A histidine sits in the middle of this site on the PRD domain protein of Anaerotruncus colihominis, between a second histidine and a strip of hydrophobic side chains. The binder is a 79-residue minibinder that lays two helices across this surface. All structures and binding outcomes here are computed predictions, with no measured affinities behind them.

Target sequence: MTTLDRVKNVEEKMELTPELSASVEKHVPALLEDLEREGVAFDENSGIGFISHAINLVKRLESGEKVNDLGEDVLSQLEKDALNASRKVLEPIEKAYGITLDHSELALVTIHVQAAMMKMKKA

Starting binder sequence: NKIEEIIEEFEEDLEEMLEEMFLFFEILNKMYEKSKKKGTDAFDEEDFKRAMKELIDDFKYFFNYKLEKFLSKLKKAKK

Backbone model:
């Protein structure tokens, strides 16, 4: 099953417009592939959660909506390797939309990445 | 038997989702405890609640996805 196929399977449950689906299919498979290059792999089930998050991130970028604020210094509480991987793989999306993701968006992605790294260490 | 294997697979999928939620809780709890230890407001109780809500919402469609796969496998096994 390709990375794109994994993304499409989650999309089917989210009832996206064709325009939003095109944006999702451009960005979200690339995000997963970039994380794999950084040494971060999601299993099938954690992958569903992360893909759902990433789809909603693209949706928020297109609509201008924001996640709830998680506090000013939330990033300082996260593991550095997870944060660094997250910053790196989010750069293409940031460039595509001409924005810098706020600390709350970056933190939520990083929590998914950190969880995936923790699962890999337990294996 | 094949049907029992399909049921066990679905049960394992749900258990794995719950394990993911506990992992998020572990991460958030460490962040909260770290903030309290330093005496900062870097991550307070309200931030914990907001973050956990967002992370749970990331699995909102998981059940439907896994349920549909389960039902599809049962339908094929009856053929």
């Amino acid at each position: 099953m390709t990375t794109l196929d994994r993304v499409k399977n989650v999309e089917e449950k989210m009832e996206l417009t064709p325009e939003l689906s095109a944006s999702v299919e451009k960005h979200v498979p690339a995000l997963l592939e970039d994380l794999e290059r950084e040494g971060v792999a999601f299993d099938e089930n954690s992958g569903i959660g992360f893909i759902s998050h990433a789809i909603n991130l693209v949706k928020r970028l297109e609509s201008g909506e924001k996640v709830n604020d998680l506090g000013e210094d939330v990033l300082s509480q996260l593991e550095k390797d997870a944060l660094n991987a997250s910053r790196k793989v989010l750069e293409p999306i940031e460039k595509a939309y001409g924005i810098t993701l706020d600390h709350s968006e970056l933190a939520l992605v990083t929590i998914h990445v950190q969880a995936a790294m923790m699962k890999m260490k337990k294996a | 038997n094949k049907i029992e294997e399909i049921i066990e697979e679905f049960e394992e999928d749900l258990e794995e989702m719950l394990e993911e939620m506990f992992l998020f809780f572990e991460i958030l709890n460490k962040m909260y405890e770290k903030s309290k230890k330093k005496g900062t407001d870097a991550f307070d109780e309200e931030d914990f609640k907001r973050a956990m809500k967002e992370l749970i919402d990331d699995f909102k469609y998981f059940f439907n996805y896994k349920l549909e796969k389960f039902l599809s496998k049962l339908k094929k096994a009856k053929k």

That central histidine is the target's H112. The binder's first helix runs past target N45, A115 and Q77, and its second returns past target L70, H53 and K13. Every change is made in the binder, and each variant is built on and compared with the best design so far, initially the starting design.

## Variant 1: L55→V/D58→A

In the second helix, L55 rests against target L108 and I111, while D58 hydrogen-bonds to target H53 and H112. Shortening both gives a much poorer predicted binder. Neither V55 nor A58 holds a steady contact, and neighbouring packing on target V67 and G49 disappears. The smaller side chains probably cannot reach their partners, though the two losses cannot be weighed separately.

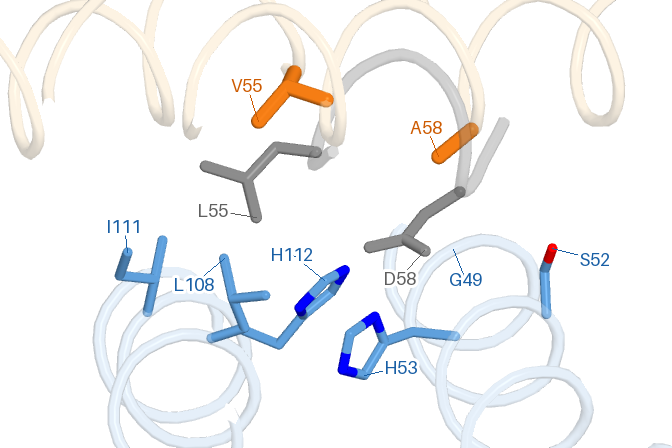
D58→A/L55→V near target H53, L108, I111 and H112, with old side chains gray, new ones orange and target residues blue. The close-ups each come from a single predicted structure, whose polar contacts are dashed; the description keeps to bonds found in a majority of the models.

## Variant 2: R50→H/E54→M

Earlier in that helix, R50 touches target N68 and hydrogen-bonds to the backbone of D69, and E54 lies against target V67 and L108. The modelled interaction is about as strong as before, and the changes are not kept. H50 retains target N68 and M54 retains L108, suggesting that the original charges and the backbone bond are dispensable.

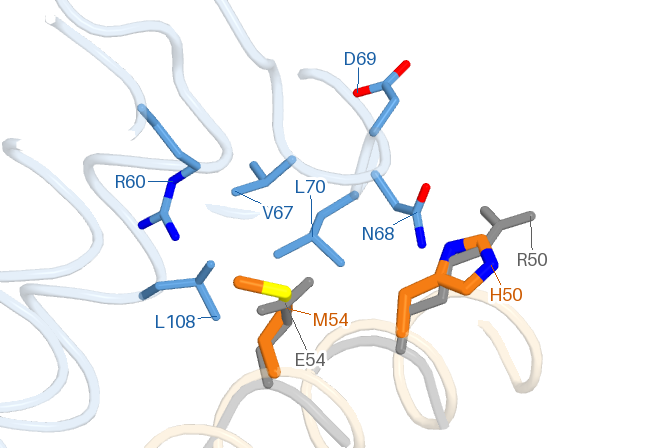
R50→H/E54→M beside target V67, N68, D69 and L108.

## Variant 3: E20→S/L55→I

E20, in the first helix, touches target S46 and forms a salt bridge with K119; L55 contacts target L108 and I111. The modelled interface deteriorates. S20 only grazes target K119, and I55 scarcely reaches I111. Serine may be too short to engage the lysine, and isoleucine, branching nearer the backbone, may fit less well than leucine.

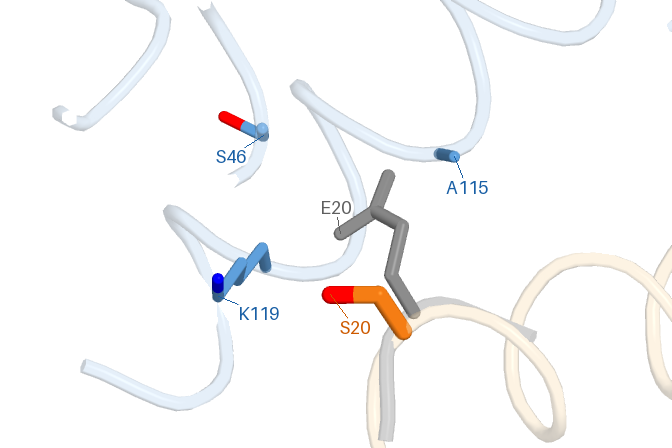
E20→S with target S46, A115 and K119.

## Variant 4: E20→L/E54→Q/F59→M

This variant replaces E20, the partner of target K119, along with E54, on target V67 and L108, and F59, which covers target G49 from the second helix. The modelled interaction gets much weaker. The binder shifts: L20 meets target I111 and H112, Q54 hydrogen-bonds to target R60 and E105, and M59 has no stable partner. Losing either a polar anchor or a flat ring over glycine could unsettle the original placement.

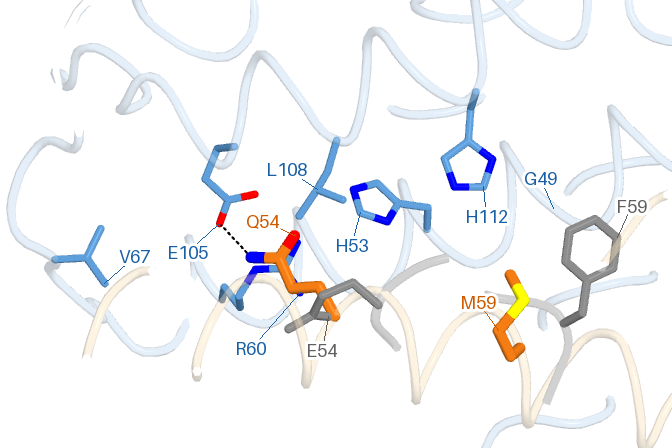
E54→Q/F59→M among target G49, H53, R60, E105 and L108.

## Variant 5: A51→R/F59→M

The small A51 of the second helix sits against target L70, and F59 against target G49. The result is a far poorer predicted binder. The pose moves, with R51 forming a salt bridge to target E105 but also approaching the positive R60. M59 again finds no lasting contact. Its presence in both shifted variants casts suspicion on it, although the bulky arginine could also be responsible.

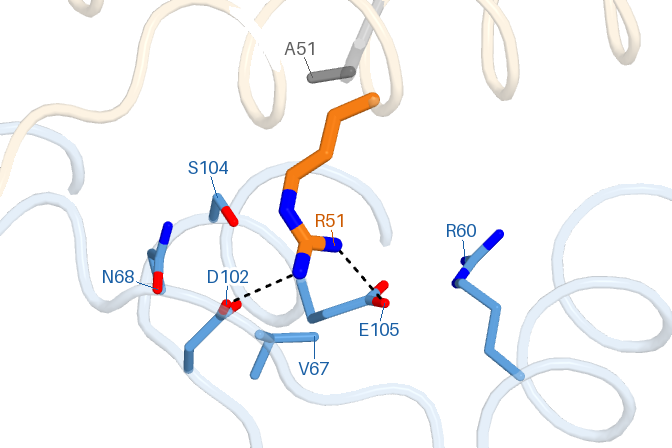
A51→R near target R60, V67 and E105, with the old binder laid onto the new pose.

## Variant 6: D58→Y/Y61→F/E68→D

Along the second helix, D58 bonds to both target histidines, Y61 leans on target K13 and M14, and E68 pairs with that same lysine. Here the modelled interaction weakens. F61 spreads onto target V10, I48 and S52, but Y58 leaves the histidines for target G49, and D68 hardly reaches K13. The added packing apparently does not make up for the lost polar bonds.

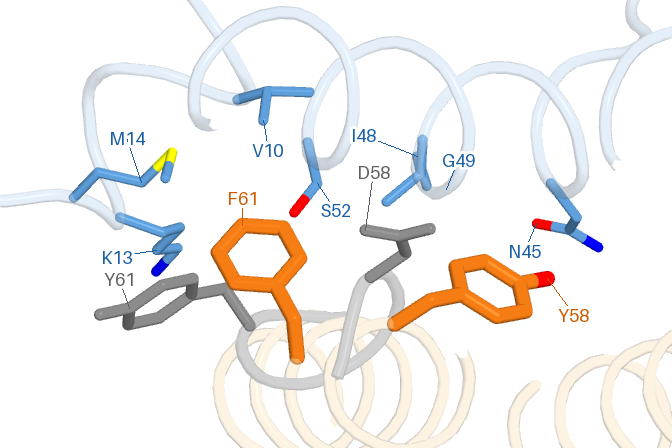
D58→Y/Y61→F with target V10, K13, M14, I48, G49 and S52.

## Variant 7: E16→D/I27→L

In the first helix, E16 hydrogen-bonds to target N45, and I27 nests among target I111, Q114, A115 and M118. The modelled interface deteriorates sharply. D16 preserves the hydrogen bond, whereas L27 keeps only target I111. Isoleucine's shape probably suits this patch in a way its isomer's does not, though that change is not tested alone.

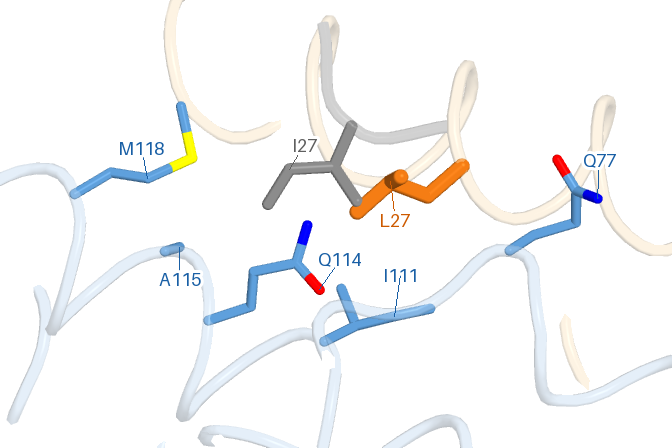
I27→L against target I111, Q114, A115 and M118.

## Variant 8: A42→S/F62→Q

A42, in the loop between the helices, touches target D73; F62, in the second helix, lies on target N45 and I48. Predicted binding is essentially unchanged, and neither change is carried forward. Both new residues keep those contacts and add a hydrogen bond, S42 to target D73 and Q62 to the backbone of N45. Any gain may be offset elsewhere, as binder E20 loses its salt bridge.

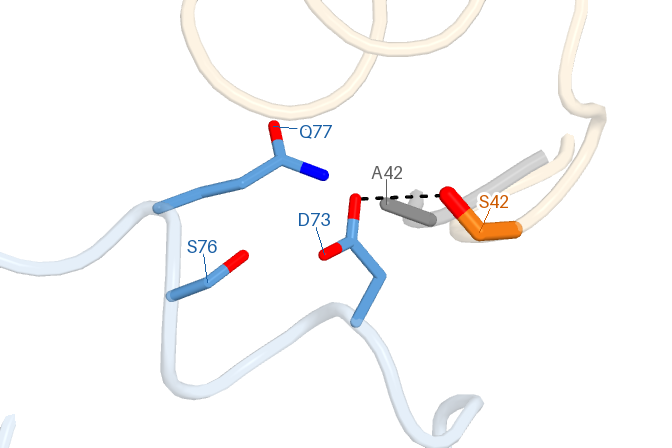
A42→S beside target D73, S76 and Q77.

## Variant 9: L23→W/F43→Q/R50→T

L23 in the first helix contacts target A115, M118 and K119, the loop's F43 covers target V74, and R50 reaches target N68 and D69. This is a much poorer predicted binder. In a displaced pose, W23 leaves target K119 and extends to I111 and Q114, while Q43 and T50 merely brush the target. The large indole may push the helix aside just as the loop loses its hydrophobic hold.

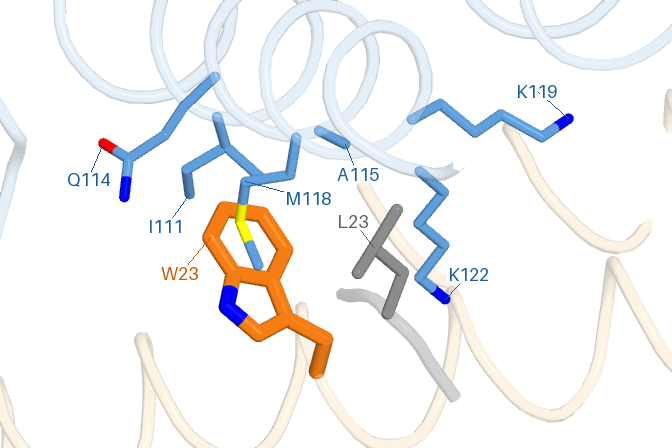
L23→W among target I111, Q114, A115, M118 and K119.

## Variant 10: E16→L/S35→Y

E16 hydrogen-bonds to target N45, while S35, late in the first helix, just skims target Q77. The modelled interaction becomes far weaker. L16 lies against target N45, S46 and K119 without a hydrogen bond. Y35 bonds to the backbone of target L70, and the binder's loop loses target D73 and V74. Leucine may suit its polar surroundings poorly, or tyrosine may crowd the loop.

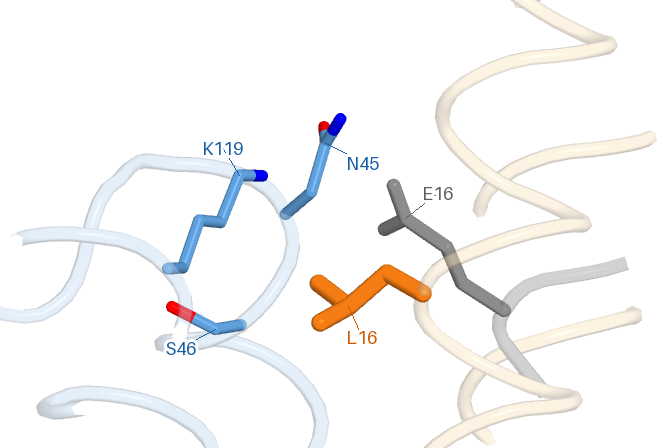
E16→L near target N45, S46 and K119, with the old binder superimposed on the new pose.

## Variant 11: D47→H/R50→I

At the start of the second helix, both residues face a target loop, D47 at L70 and R50 at N68 and the backbone of D69. The modelled interface improves, making this the best design so far. H47 covers target L70 and G71, and I50 contacts N68 and L70. Surrounding that leucine with less charged side chains plausibly outweighs the lost hydrogen bond. Both changes are carried forward.

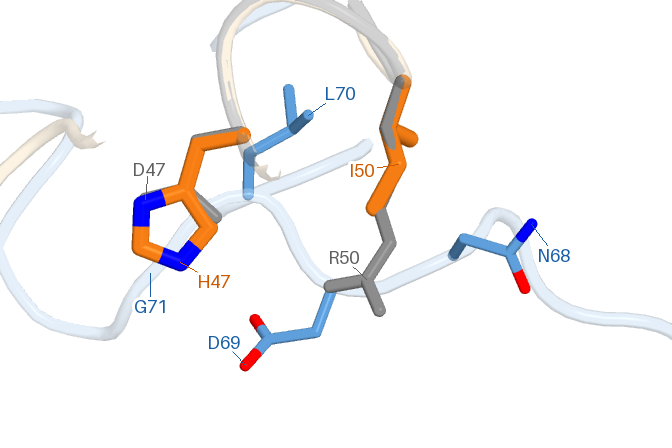
D47→H/R50→I along target N68, D69, L70 and G71.

## Variant 12: H47→F/E68→N

The new H47 lies on target L70 and G71, and binder E68 forms a salt bridge with target K13. Replacing them yields a far poorer predicted binder. F47 trades target G71 for V74, which binder F43 no longer touches, and the asparagine at 68 makes no steady contact. Competition between the phenylalanines and loss of the salt bridge are both plausible causes.

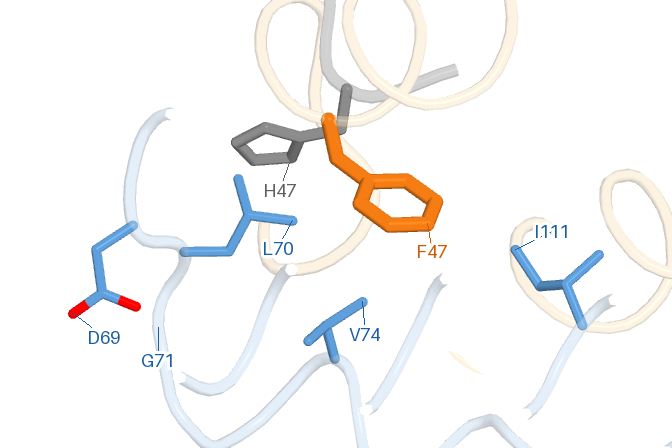
H47→F with target L70, G71 and V74.

## Variant 13: D13→E/E16→D/M31→S

In the first helix, D13 and E16 hydrogen-bond to target N45, with E16 also near the like-charged target D43; M31 rests on target Q77 and L78. The modelled interaction holds roughly level, so the changes are left behind. E13 loses contact, D16 keeps target N45, and S31 keeps only Q77. Reduced repulsion from target D43 may balance these losses, although binder E20 now approaches that acid.

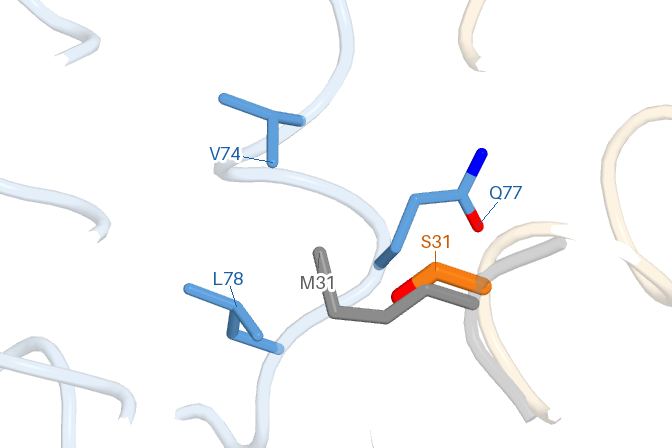
M31→S near target V74, Q77 and L78.

## Variant 14: A51→V/D58→L/F62→R

A51 touches target L70, D58 bonds to target H53 and H112, and F62 covers target N45 and I48. The modelled interaction gets weaker. V51 adds packing on target L108 and I111, and R62 bonds to the backbone of target N45. L58 touches target S52 and H53, but its side chain cannot hydrogen-bond to the histidines, which seems the likeliest cost.

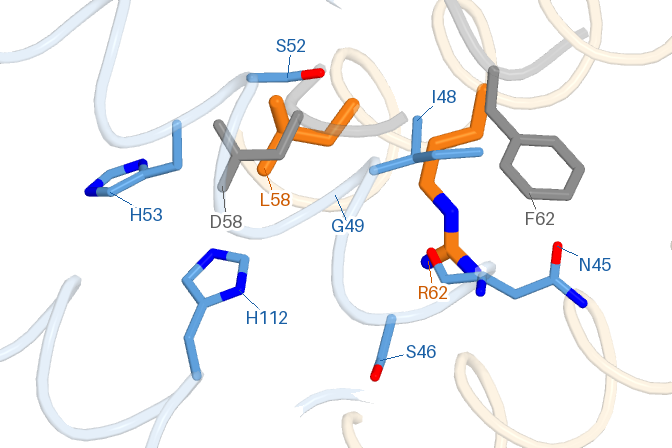
D58→L/F62→R among target N45, I48, S52, H53 and H112.

## Variant 15: E9→D/E54→Y

E9, early in the first helix, has no regular partner, while E54 lies against target L108. The variant is neither a better nor a poorer predicted binder and is not adopted. D9 stays out of contact. Y54 adds target V67 and a hydrogen bond to the backbone of N68, but binder L55 loses target L108, so the tyrosine may largely redistribute packing.

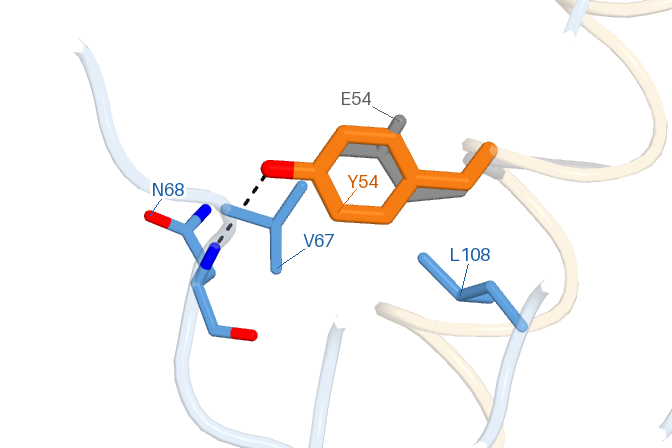
E54→Y beside target V67, N68 and L108.

## Variant 16: A51→S/D58→S

Serine replaces both A51, next to target L70, and D58, which bridges target H53 and H112. The modelled interface deteriorates severely. S51 makes only glancing contact with target L70 and L108, and S58 keeps hydrogen bonds to target S52 and H112 but loses H53. A hydroxyl probably cannot stand in for a carboxylate spanning both histidines, and polarity beside the leucines may add a penalty.

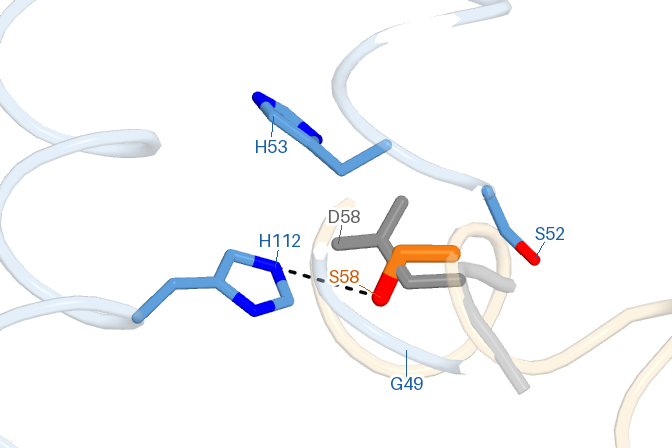
D58→S with target G49, S52, H53 and H112.

## Variant 17: E16→N/E20→N/F62→M

E16 bonds to target N45 close to the acidic D43, E20 pairs with target K119, and F62 sits on target N45 and I48. This is a better predicted binder, and all three changes enter the best design so far. N16 hydrogen-bonds to both target D43 and N45, N20 hydrogen-bonds to target K119, and M62 keeps the phenylalanine's partners. Turning a repulsion into a hydrogen bond is a likely benefit, though no single change can be credited.

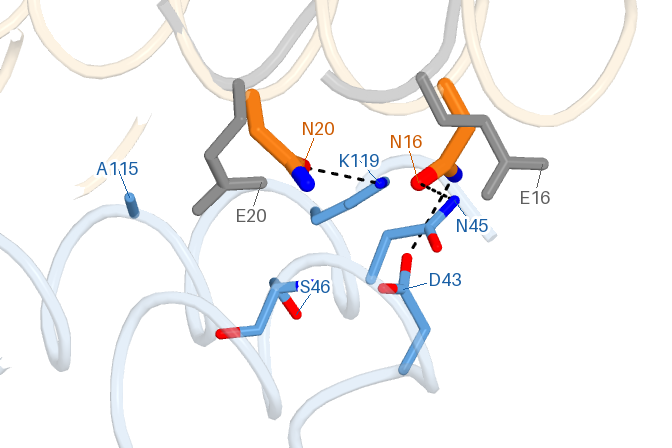
E20→N/E16→N near target D43, N45, S46 and K119.

## Variant 18: F43→W/A51→M/Y65→V

F43 contacts target V74, A51 target L70, and Y65, in the second helix, target N9 and I48. The modelled interaction weakens greatly. W43 stays on target V74, M51 extends to A107 and L108, and V65 retains only I48. Binder N20 also loses target S46 and K119, hinting that extra bulk at one end loosens the other; the smaller residue at 65 may contribute.

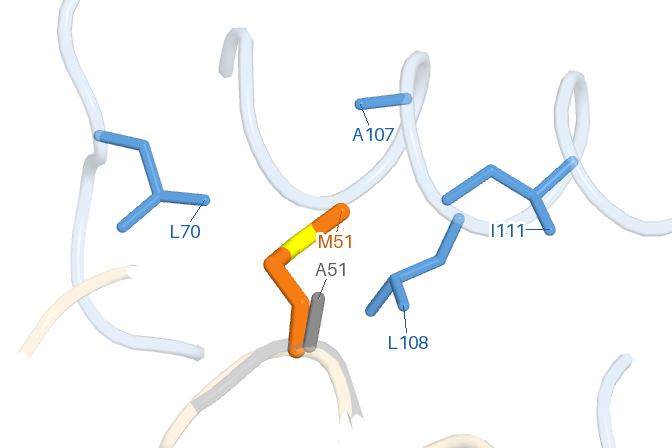
A51→M among target L70, A107, L108 and I111.

## Variant 19: T40→S/D44→T

T40 and D44 lie in the binder's loop, and neither touches the target consistently. The modelled interface is about as good as before, and the changes are not retained. S40 and T44 likewise have no steady partners, which probably explains the lack of effect.

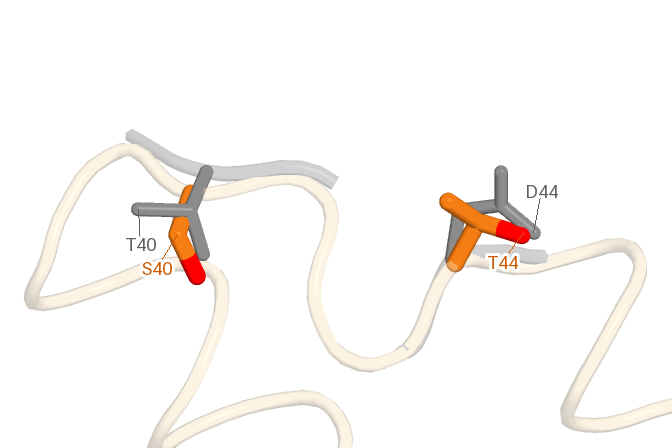
T40→S/D44→T, with no target residue close enough to be drawn.

## What the target favors

The best design overall is variant 17, a far better predicted binder than the start, with a confidently modelled interface. It carries E16→N/E20→N/D47→H/R50→I/F62→M.

Final binder sequence: NKIEEIIEEFEEDLENMLENMFLFFEILNKMYEKSKKKGTDAFDEEHFKIAMKELIDDFKYMFNYKLEKFLSKLKKAKK

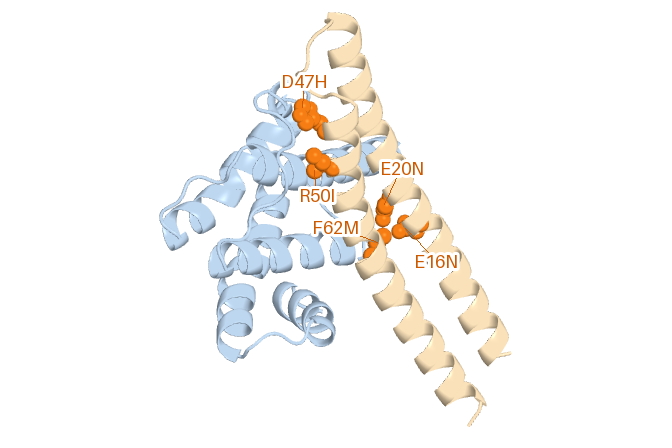
The whole final complex, with the target pale blue, the binder pale orange and side chains that differ from the start as orange spheres.

Because every variant combines changes, preferences at single positions are inferences. At the centre, the predictions favor binder D58 bonding to target H53 and H112: every variant replacing it fares worse. Around it they favor closely fitted hydrophobic residues, with binder L23, F24, I27 and L55 along the target helix from I111 to K119, a small A51 beside target L70, and F59 retained, although its contact with target G49 is absent from the final model.

At the edges, they favor binder H47 and I50 around target L70, and neutral amides at 16 and 20 facing target D43, N45 and K119. Binder F43 on target V74 and the salt bridge from binder E68 to target K13 appear worth preserving, while positions 54 and 62 and the loop's 40, 42 and 44 tolerate some variety.

The predictions argue against shortening the central side chains, adding bulk at 23 or 51, and assuming that leucine and isoleucine are interchangeable at 27 or 55. They also caution against judging a larger residue by its own new contacts, since these often come with losses elsewhere in the interface.